Target, a bacterial YlxR family protein: MTEQGTHTKRQRTCISCGVTTDKATLMRIVRTPKGTPEFDAGGRAAGRGAYVCSSECFAAAMKKKKLDRALKTTLDSDDYERIAACVASYEREVRE

Starting binder, a nanobody numbered sequentially along its chain: QVQLVESGGGVVQAGGSLRLSCAASGSSLRILVMAWYRQAPGNVRRLVAAIHVSSGSTNYEDSVRGRFTISRDNAENTVSLQMNSLKPEDTAIYYCNVYSFDPSELALYESWGQGTQVTVSS

Structure prediction before any mutation:
């Protein structure tokens, strides 16, 4: 608690571990306006979003169906596989 | 889980080539991403190259772009790293890395090889 109003940075909460931090450090998964669940690498896609810290938090959220709840839609195994591939790749991506 | 078997490391003179290979085996998991990392003495392990299984997209560290090529064999779940124009700074332990998915359990697994030494002498 504490930093209310002084750091109006765009903070979000990881749906898996509950940590609240700068959304720029989190991975976003979105339900697009067409209803499709997708990984949002840029963080700017339209639609309802859910955030996770890491591939470990994503895996835990997936197993407990927390993504389905957060996105208010049902994800099937193909959806999860597609998004998991992106999560894995995003964590490994070399930035420079 | 996925079992990884690496091969192809060794000692080579600067300007030379090596081809690393990594075979992924194990029951029935869906492989999502296959990658090579390297760790030079005194440094952290860093991504060298990755390939996305479903799309075929590749990603390379800037210092190896144009010299190294990652590829995979769809039928064999084998990833290779062709390393050309090798430099002494490419000297490192190279590790195979795989992310796999179990659709029945909704589980994501990360697997690492034991590492293979590449030494580039000048």
């Amino acid at each position: 608690m504490t930093e209310q109003g002084t750091h109006t940075k765009r903070q979000r909460t990881c749906i898996s571990c509950g940590v609240t931090t700068d959304k720029a450090t989190l991975m976003r998964i979105v339900r697009t306006p067409k209803g499709t669940p997708e990984f949002d690498a840029g963080g700017r896609a339209a639609g309802r979003g859910a955030y996770v810290c890491s591939s470990e938090c994503f895996a835990a959220a997936m197993k407990k169906k927390k993504l389905d709840r957060a996105l208010k839609t049902t994800l099937d195994s193909d959806d999860y596989e597609r998004i998991a591939a992106c999560v894995a790749s995003y964590e490994r991506e070399v930035r420079e | 889980q996925v079992q990884l078997v690496e091969s192809g490391g060794g000692v080579v003179q600067a300007g030379g080539s090596l081809r690393l290979s990594c075979a992924a085996s194990g029951s029935s998991l869906r492989i999502l991403v296959m990658a090579w990392y390297r760790q030079a003495p005194g440094n952290v392990r860093r991504l060298v190259a990755a390939i996305h299984v479903s799309s075929g997209s590749t990603n390379y560290e800037d210092s190896v772009r144009g010299r190294f090529t990652i590829s995979r064999d769809n039928a064999e779940n084998t990833v290779s790293l062709q390393m050309n124009s090798l430099k002494p700074e490419d000297t490192a332990i190279y590790y195979c890395n795989v992310y796999s998915f179990d659709p029945s359990e909704l589980a994501l697994y990360e697997s690492w090889g034991q590492g293979t030494q590449v030494t580039v002498s000048s």

The site was a largely helical face of the target. At one end, the binder's CDR3 residues Phe101 and Leu106 lay against target Met62 and Tyr80. At the other, binder Val33, Tyr37, Asn97 and Tyr99 gathered around target Arg92, with CDR1 covering the stretch between. All structures and binding effects here were computed, and none was measured.

The first step swapped phenylalanine 101 to leucine, leucine 106 to tryptophan and leucine 108 to isoleucine. Per the model, this probably lowered affinity greatly. Phe101 and Leu106 had shared the target's Met62 and Tyr80, with Leu108 loosely alongside. The variant had no reliable pose, so reshaping this hydrophobic cluster may have spoiled its fit.

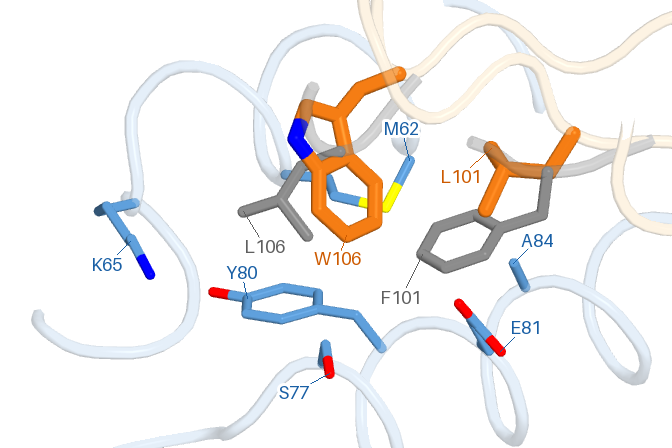
Leucine 106 to tryptophan and phenylalanine 101 to leucine near target Met62 and Tyr80, with old side chains gray, new ones orange and target residues blue. In every panel, a dashed line is a polar contact in that particular model; the description keeps to bonds found in a majority of the models.

Under asparagine 97 to histidine and leucine 106 to glutamate, predicted binding was severely impaired. Asn97 had hydrogen-bonded to target Arg92, and Leu106 had covered a largely nonpolar patch, where burying a charge would be costly. Either swap could explain why no dependable pose emerged.

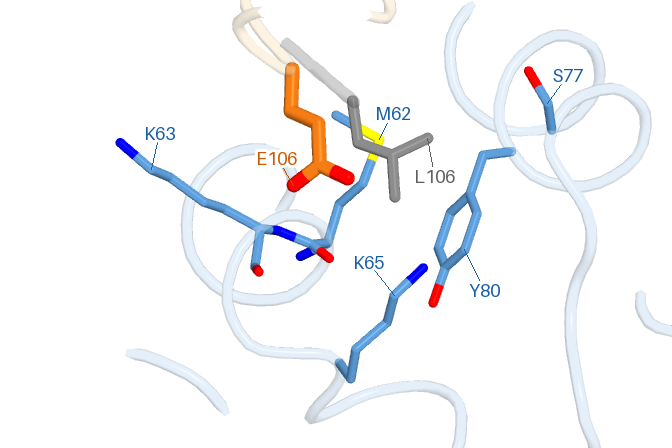
Leucine 106 to glutamate beside target Met62, Lys65 and Tyr80.

Introducing histidine 52 to asparagine, phenylalanine 101 to asparagine and leucine 108 to threonine sharply decreased predicted affinity. His52 had hydrogen-bonded to target Ser89, while the other two had offered nonpolar surface to target Met62. Smaller, polar replacements plausibly covered too little, although the model could not place the variant with confidence.

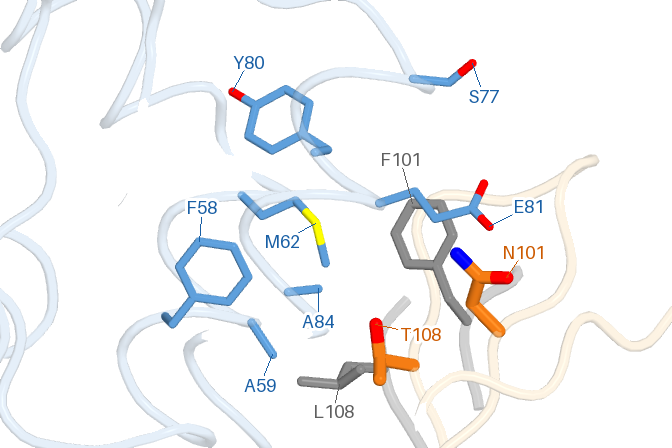
Leucine 108 to threonine and phenylalanine 101 to asparagine, overlaid on the earlier pose near target Phe58, Met62 and Tyr80.

Arginine 30 to tyrosine, leucine 32 to lysine and leucine 106 to valine together were classed as strongly affinity-reducing in the prediction. Arg30 had rested on target Glu81, and Leu32 on Glu81, Ala84 and Ala85. Those alanines offer a lysine no charge partner, which may be part of why the pose became uncertain.

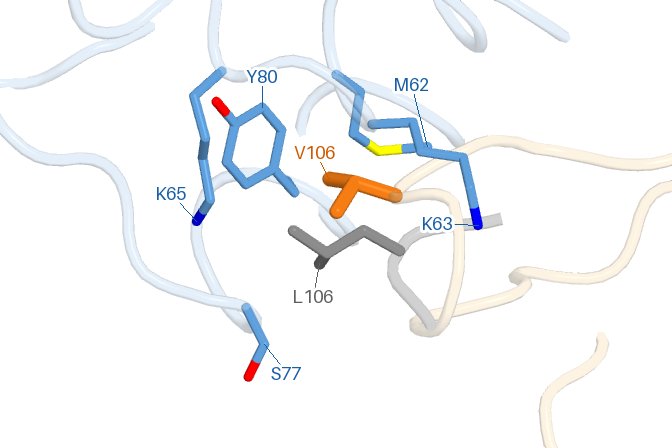
Leucine 106 to valine, overlaid on the earlier pose near target Met62, Ser77 and Tyr80.

According to the model, valine 33 to leucine with leucine 108 to histidine probably weakened binding greatly. Leu33 kept the contact with target Arg92 and added Ala88. His108 pressed against target Phe58, Ala59 and Met62, which Leu108 had only grazed. Closer contact did not help, perhaps because a polar ring suited that greasy surface poorly.

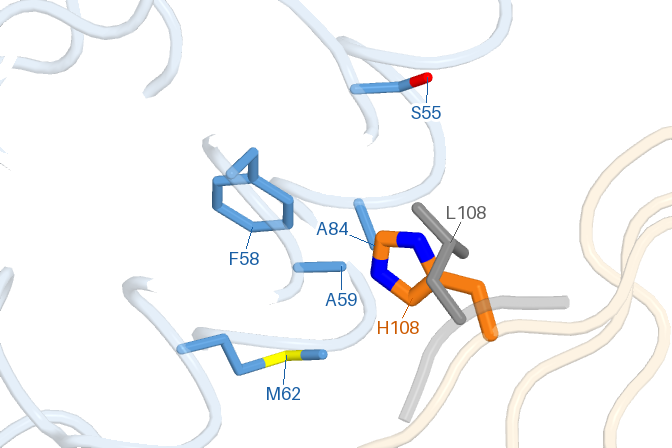
Leucine 108 to histidine beside target Phe58, Ala59 and Met62.

Modelled binding was badly impaired under phenylalanine 101 to aspartate and glutamate 110 to tryptophan. Glu110 had no steady partner, but Phe101 had lain against target Met62, Tyr80 and Glu81. An aspartate there would remove the ring and bring like charges together, a possible reason that no trustworthy pose remained.

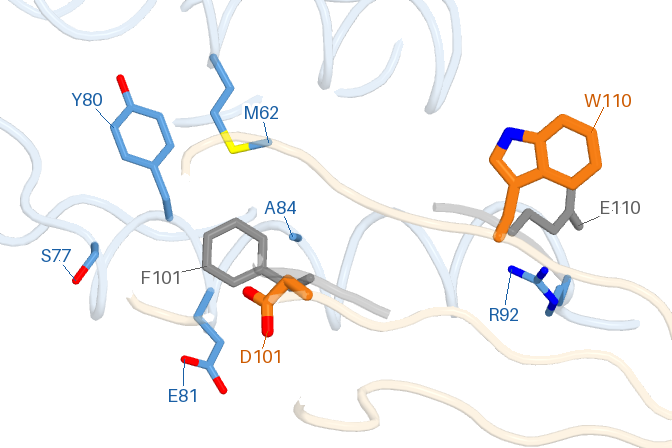
Phenylalanine 101 to aspartate and glutamate 110 to tryptophan, overlaid on the earlier pose with target Tyr80, Glu81 and Arg92.

Swapping phenylalanine 101 to histidine and leucine 106 to glutamate decreased predicted affinity steeply, and the binder could not be placed reliably. Histidine kept a ring, but both side chains that had covered target Met62 and Tyr80 were now polar, suggesting that this patch needed hydrophobic partners.

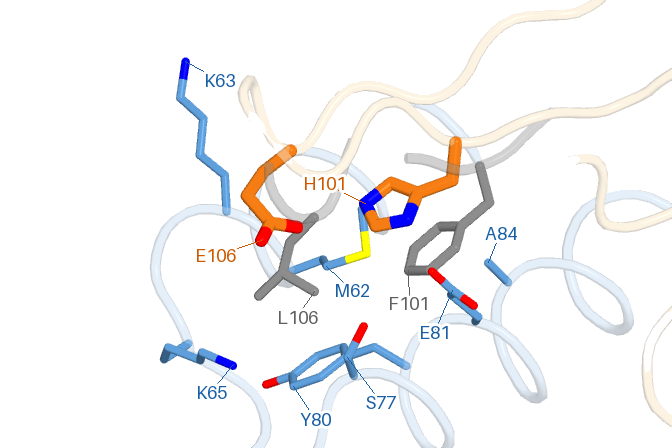
Leucine 106 to glutamate and phenylalanine 101 to histidine near target Met62 and Tyr80.

The model rated valine 33 to isoleucine, glutamate 105 to tyrosine and leucine 106 to isoleucine as strongly affinity-reducing, with no settled pose. Val33 had touched target Arg92, and Glu105 had brushed target Lys63. Isoleucine branches closer to the backbone than leucine, so shape may have mattered at 106, but these swaps could not be separated.

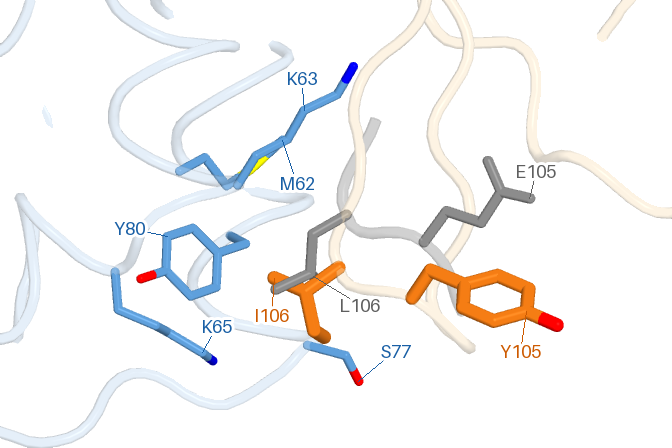
Leucine 106 to isoleucine and glutamate 105 to tyrosine near target Met62, Lys63 and Tyr80.

Per the model, serine 28 to proline, tyrosine 99 to aspartate and proline 103 to serine probably cost much of the affinity. Tyr99 had packed against target Ala88 and Arg92 and hydrogen-bonded to Glu91. The binder now sat differently, with Asp99 forming a salt bridge to target Lys34, which apparently could not replace the original fit. Neither Pro28 nor Ser103 held a steady contact.

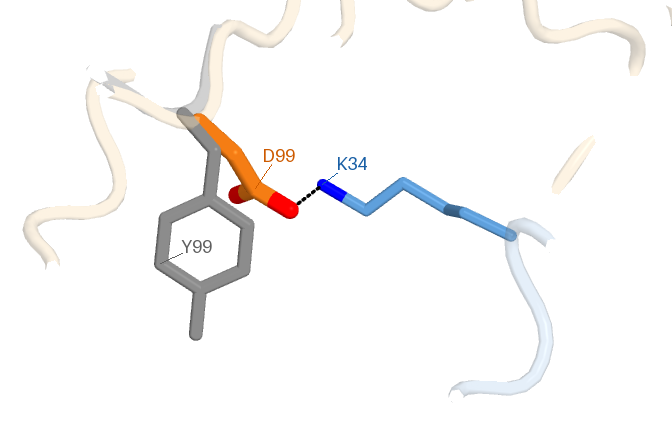
Tyrosine 99 to aspartate beside target Lys34, with the old binder overlaid on the new pose.

Predicted binding under leucine 106 to valine and leucine 108 to tyrosine was impaired. Tyr108 settled against target Ser55, Phe58, Ala59 and Ala84 and hydrogen-bonded to the Ala84 backbone. However, the pose shifted: Val106 now met target Ala59, Met62 and Lys63, and both it and Phe101 lost target Tyr80. That loss may have outweighed the gains.

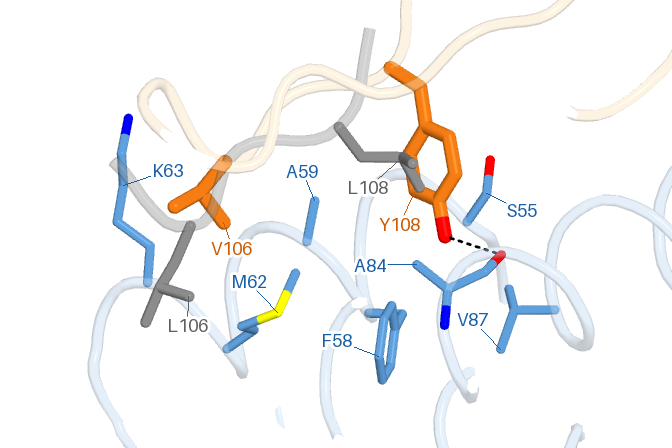
Leucine 108 to tyrosine and leucine 106 to valine near target Phe58, Met62 and Ala84.

Introducing arginine 30 to leucine, glycine 56 to aspartate and tyrosine 99 to serine increased predicted affinity. Leu30 still lay against target Glu81, and Asp56 had no steady partner. Ser99 gave up the tyrosine's contacts but hydrogen-bonded to target Arg92. Meanwhile, binder Val33 gained target Ala88 and Ser89, and Phe101 gained target Ala84. A small, uncharged residue at 99 may have let the helix sit closer, though no swap was tested alone. All three were carried forward in the new running best.

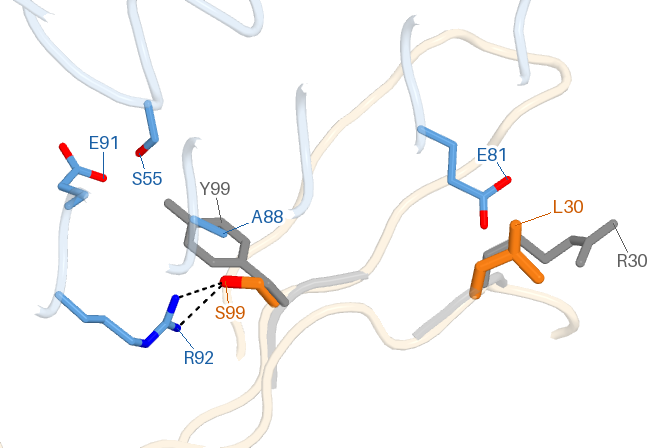
Tyrosine 99 to serine and arginine 30 to leucine with target Glu81, Ala88 and Arg92.

Against that running best, leucine 30 to valine, leucine 106 to lysine and alanine 107 to phenylalanine were predicted to be strongly affinity-reducing, leaving no credible pose. Leu30 had touched target Glu81, and Ala107 had grazed target Met62. A lysine at 106 would put a charge on the Met62 and Tyr80 patch, and the added ring could have crowded it.

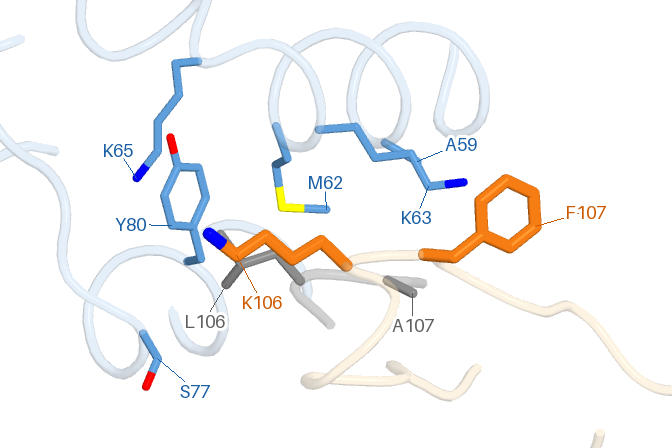
Leucine 106 to lysine and alanine 107 to phenylalanine near target Met62, Lys65 and Tyr80.

In the model, asparagine 97 to lysine with valine 98 to glycine probably lowered affinity drastically, and the pose was unresolved. Lysine would replace a hydrogen-bond partner of target Arg92 with a repelling charge. Val98 had scarcely reached that arginine, but glycine might have loosened the base of CDR3.

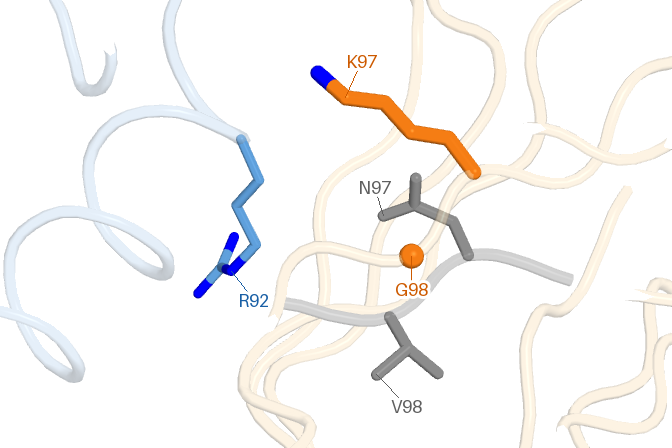
Asparagine 97 to lysine and valine 98 to glycine beside target Arg92.

Computed binding was heavily impaired under leucine 30 to lysine, leucine 32 to isoleucine and leucine 108 to glutamate. Lysine might have paired with target Glu81, but no reliable pose supported that. Altered branching against target Ala84 and Ala85, or a charge beside target Phe58 and Met62, could have been responsible.

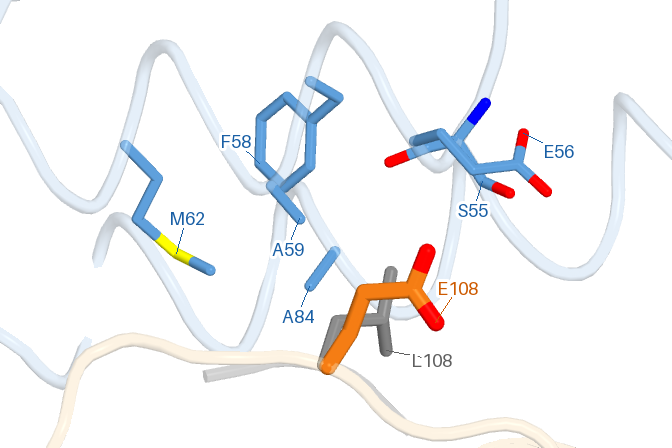
Leucine 108 to glutamate, overlaid on the earlier pose near target Glu56, Phe58 and Met62.

Introducing serine 99 to tyrosine, serine 104 to arginine and glutamate 110 to glutamine greatly decreased predicted affinity. Ser104 had no steady contact, but in the running best Ser99 hydrogen-bonded to target Arg92 and Glu110 formed a salt bridge with it. Disturbing both partners may explain why the pose became doubtful.

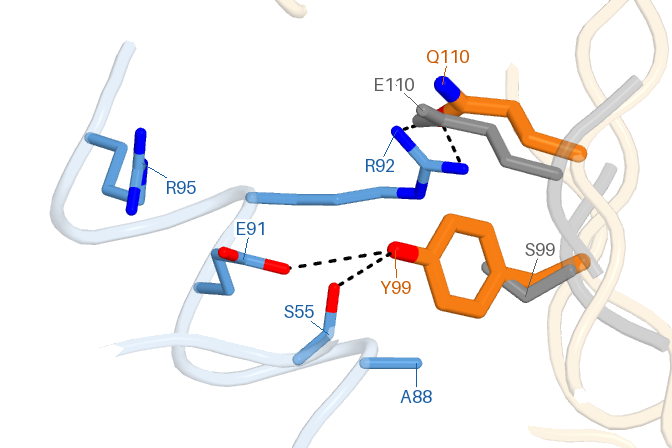
Serine 99 to tyrosine and glutamate 110 to glutamine near target Ala88, Glu91 and Arg92.

Histidine 52 to leucine with serine 55 to threonine was classed as affinity-enhancing in the prediction. Neither old side chain held a steady contact in the running best. Leu52 now packed against target Ser89, and Thr55 lightly touched target Glu96. Binder Asn59 also gained a hydrogen bond to the target's Arg92 backbone and contact with Val94, suggesting that CDR2 sat more snugly. Both swaps were kept.

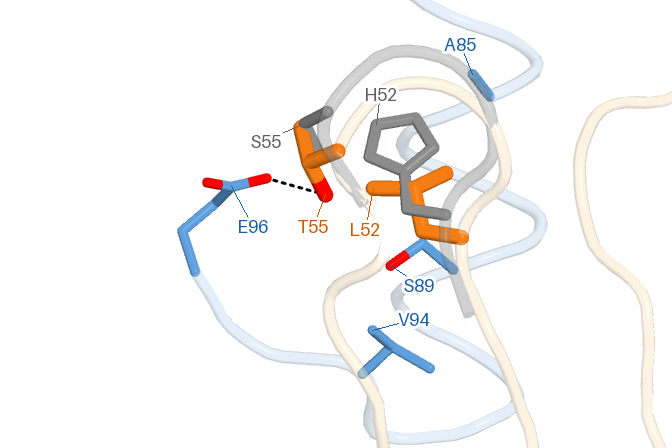
Histidine 52 to leucine and serine 55 to threonine near target Ser89, Val94 and Glu96.

The best design overall carried Leu30, Leu52, Thr55, Asp56 and Ser99, and was predicted to bind far better than the start, through a confidently modelled interface.

Final binder: QVQLVESGGGVVQAGGSLRLSCAASGSSLLILVMAWYRQAPGNVRRLVAAILVSTDSTNYEDSVRGRFTISRDNAENTVSLQMNSLKPEDTAIYYCNVSSFDPSELALYESWGQGTQVTVSS

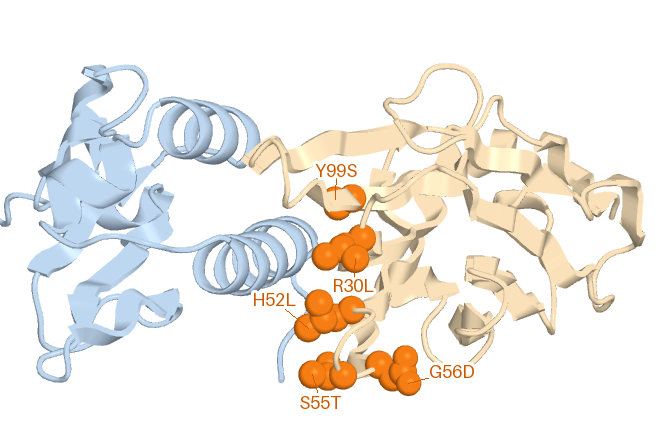
The final complex, with the target pale blue, the binder pale orange and side chains that differ from the start as orange spheres.

For this target, the predictions favored hydrophobic CDR3 side chains at one end of the site: Phe101 and Leu106 against target Met62 and Tyr80, and Leu108 against Phe58. In the middle, they favored aliphatic Leu30, Leu32, Val33 and Leu52 along the target helix from Glu81 to Ser89. At the other end, target Arg92 was best served by hydrogen bonds from binder Asn97, Ser99 and Asn59, a salt bridge from Glu110, and packing from Val33, Leu47 and Ala50.

The predictions argued against polar or charged residues in the hydrophobic cluster, positive charge beside target Arg92, and aspartate or a return to tyrosine at binder position 99. Even conservative swaps at 101, 106 and 108 appeared only in designs that fared worse. Because swaps always came in groups, these preferences remain inferences, but the gains came from leaving that cluster intact and adjusting the residues facing the rest of the helix.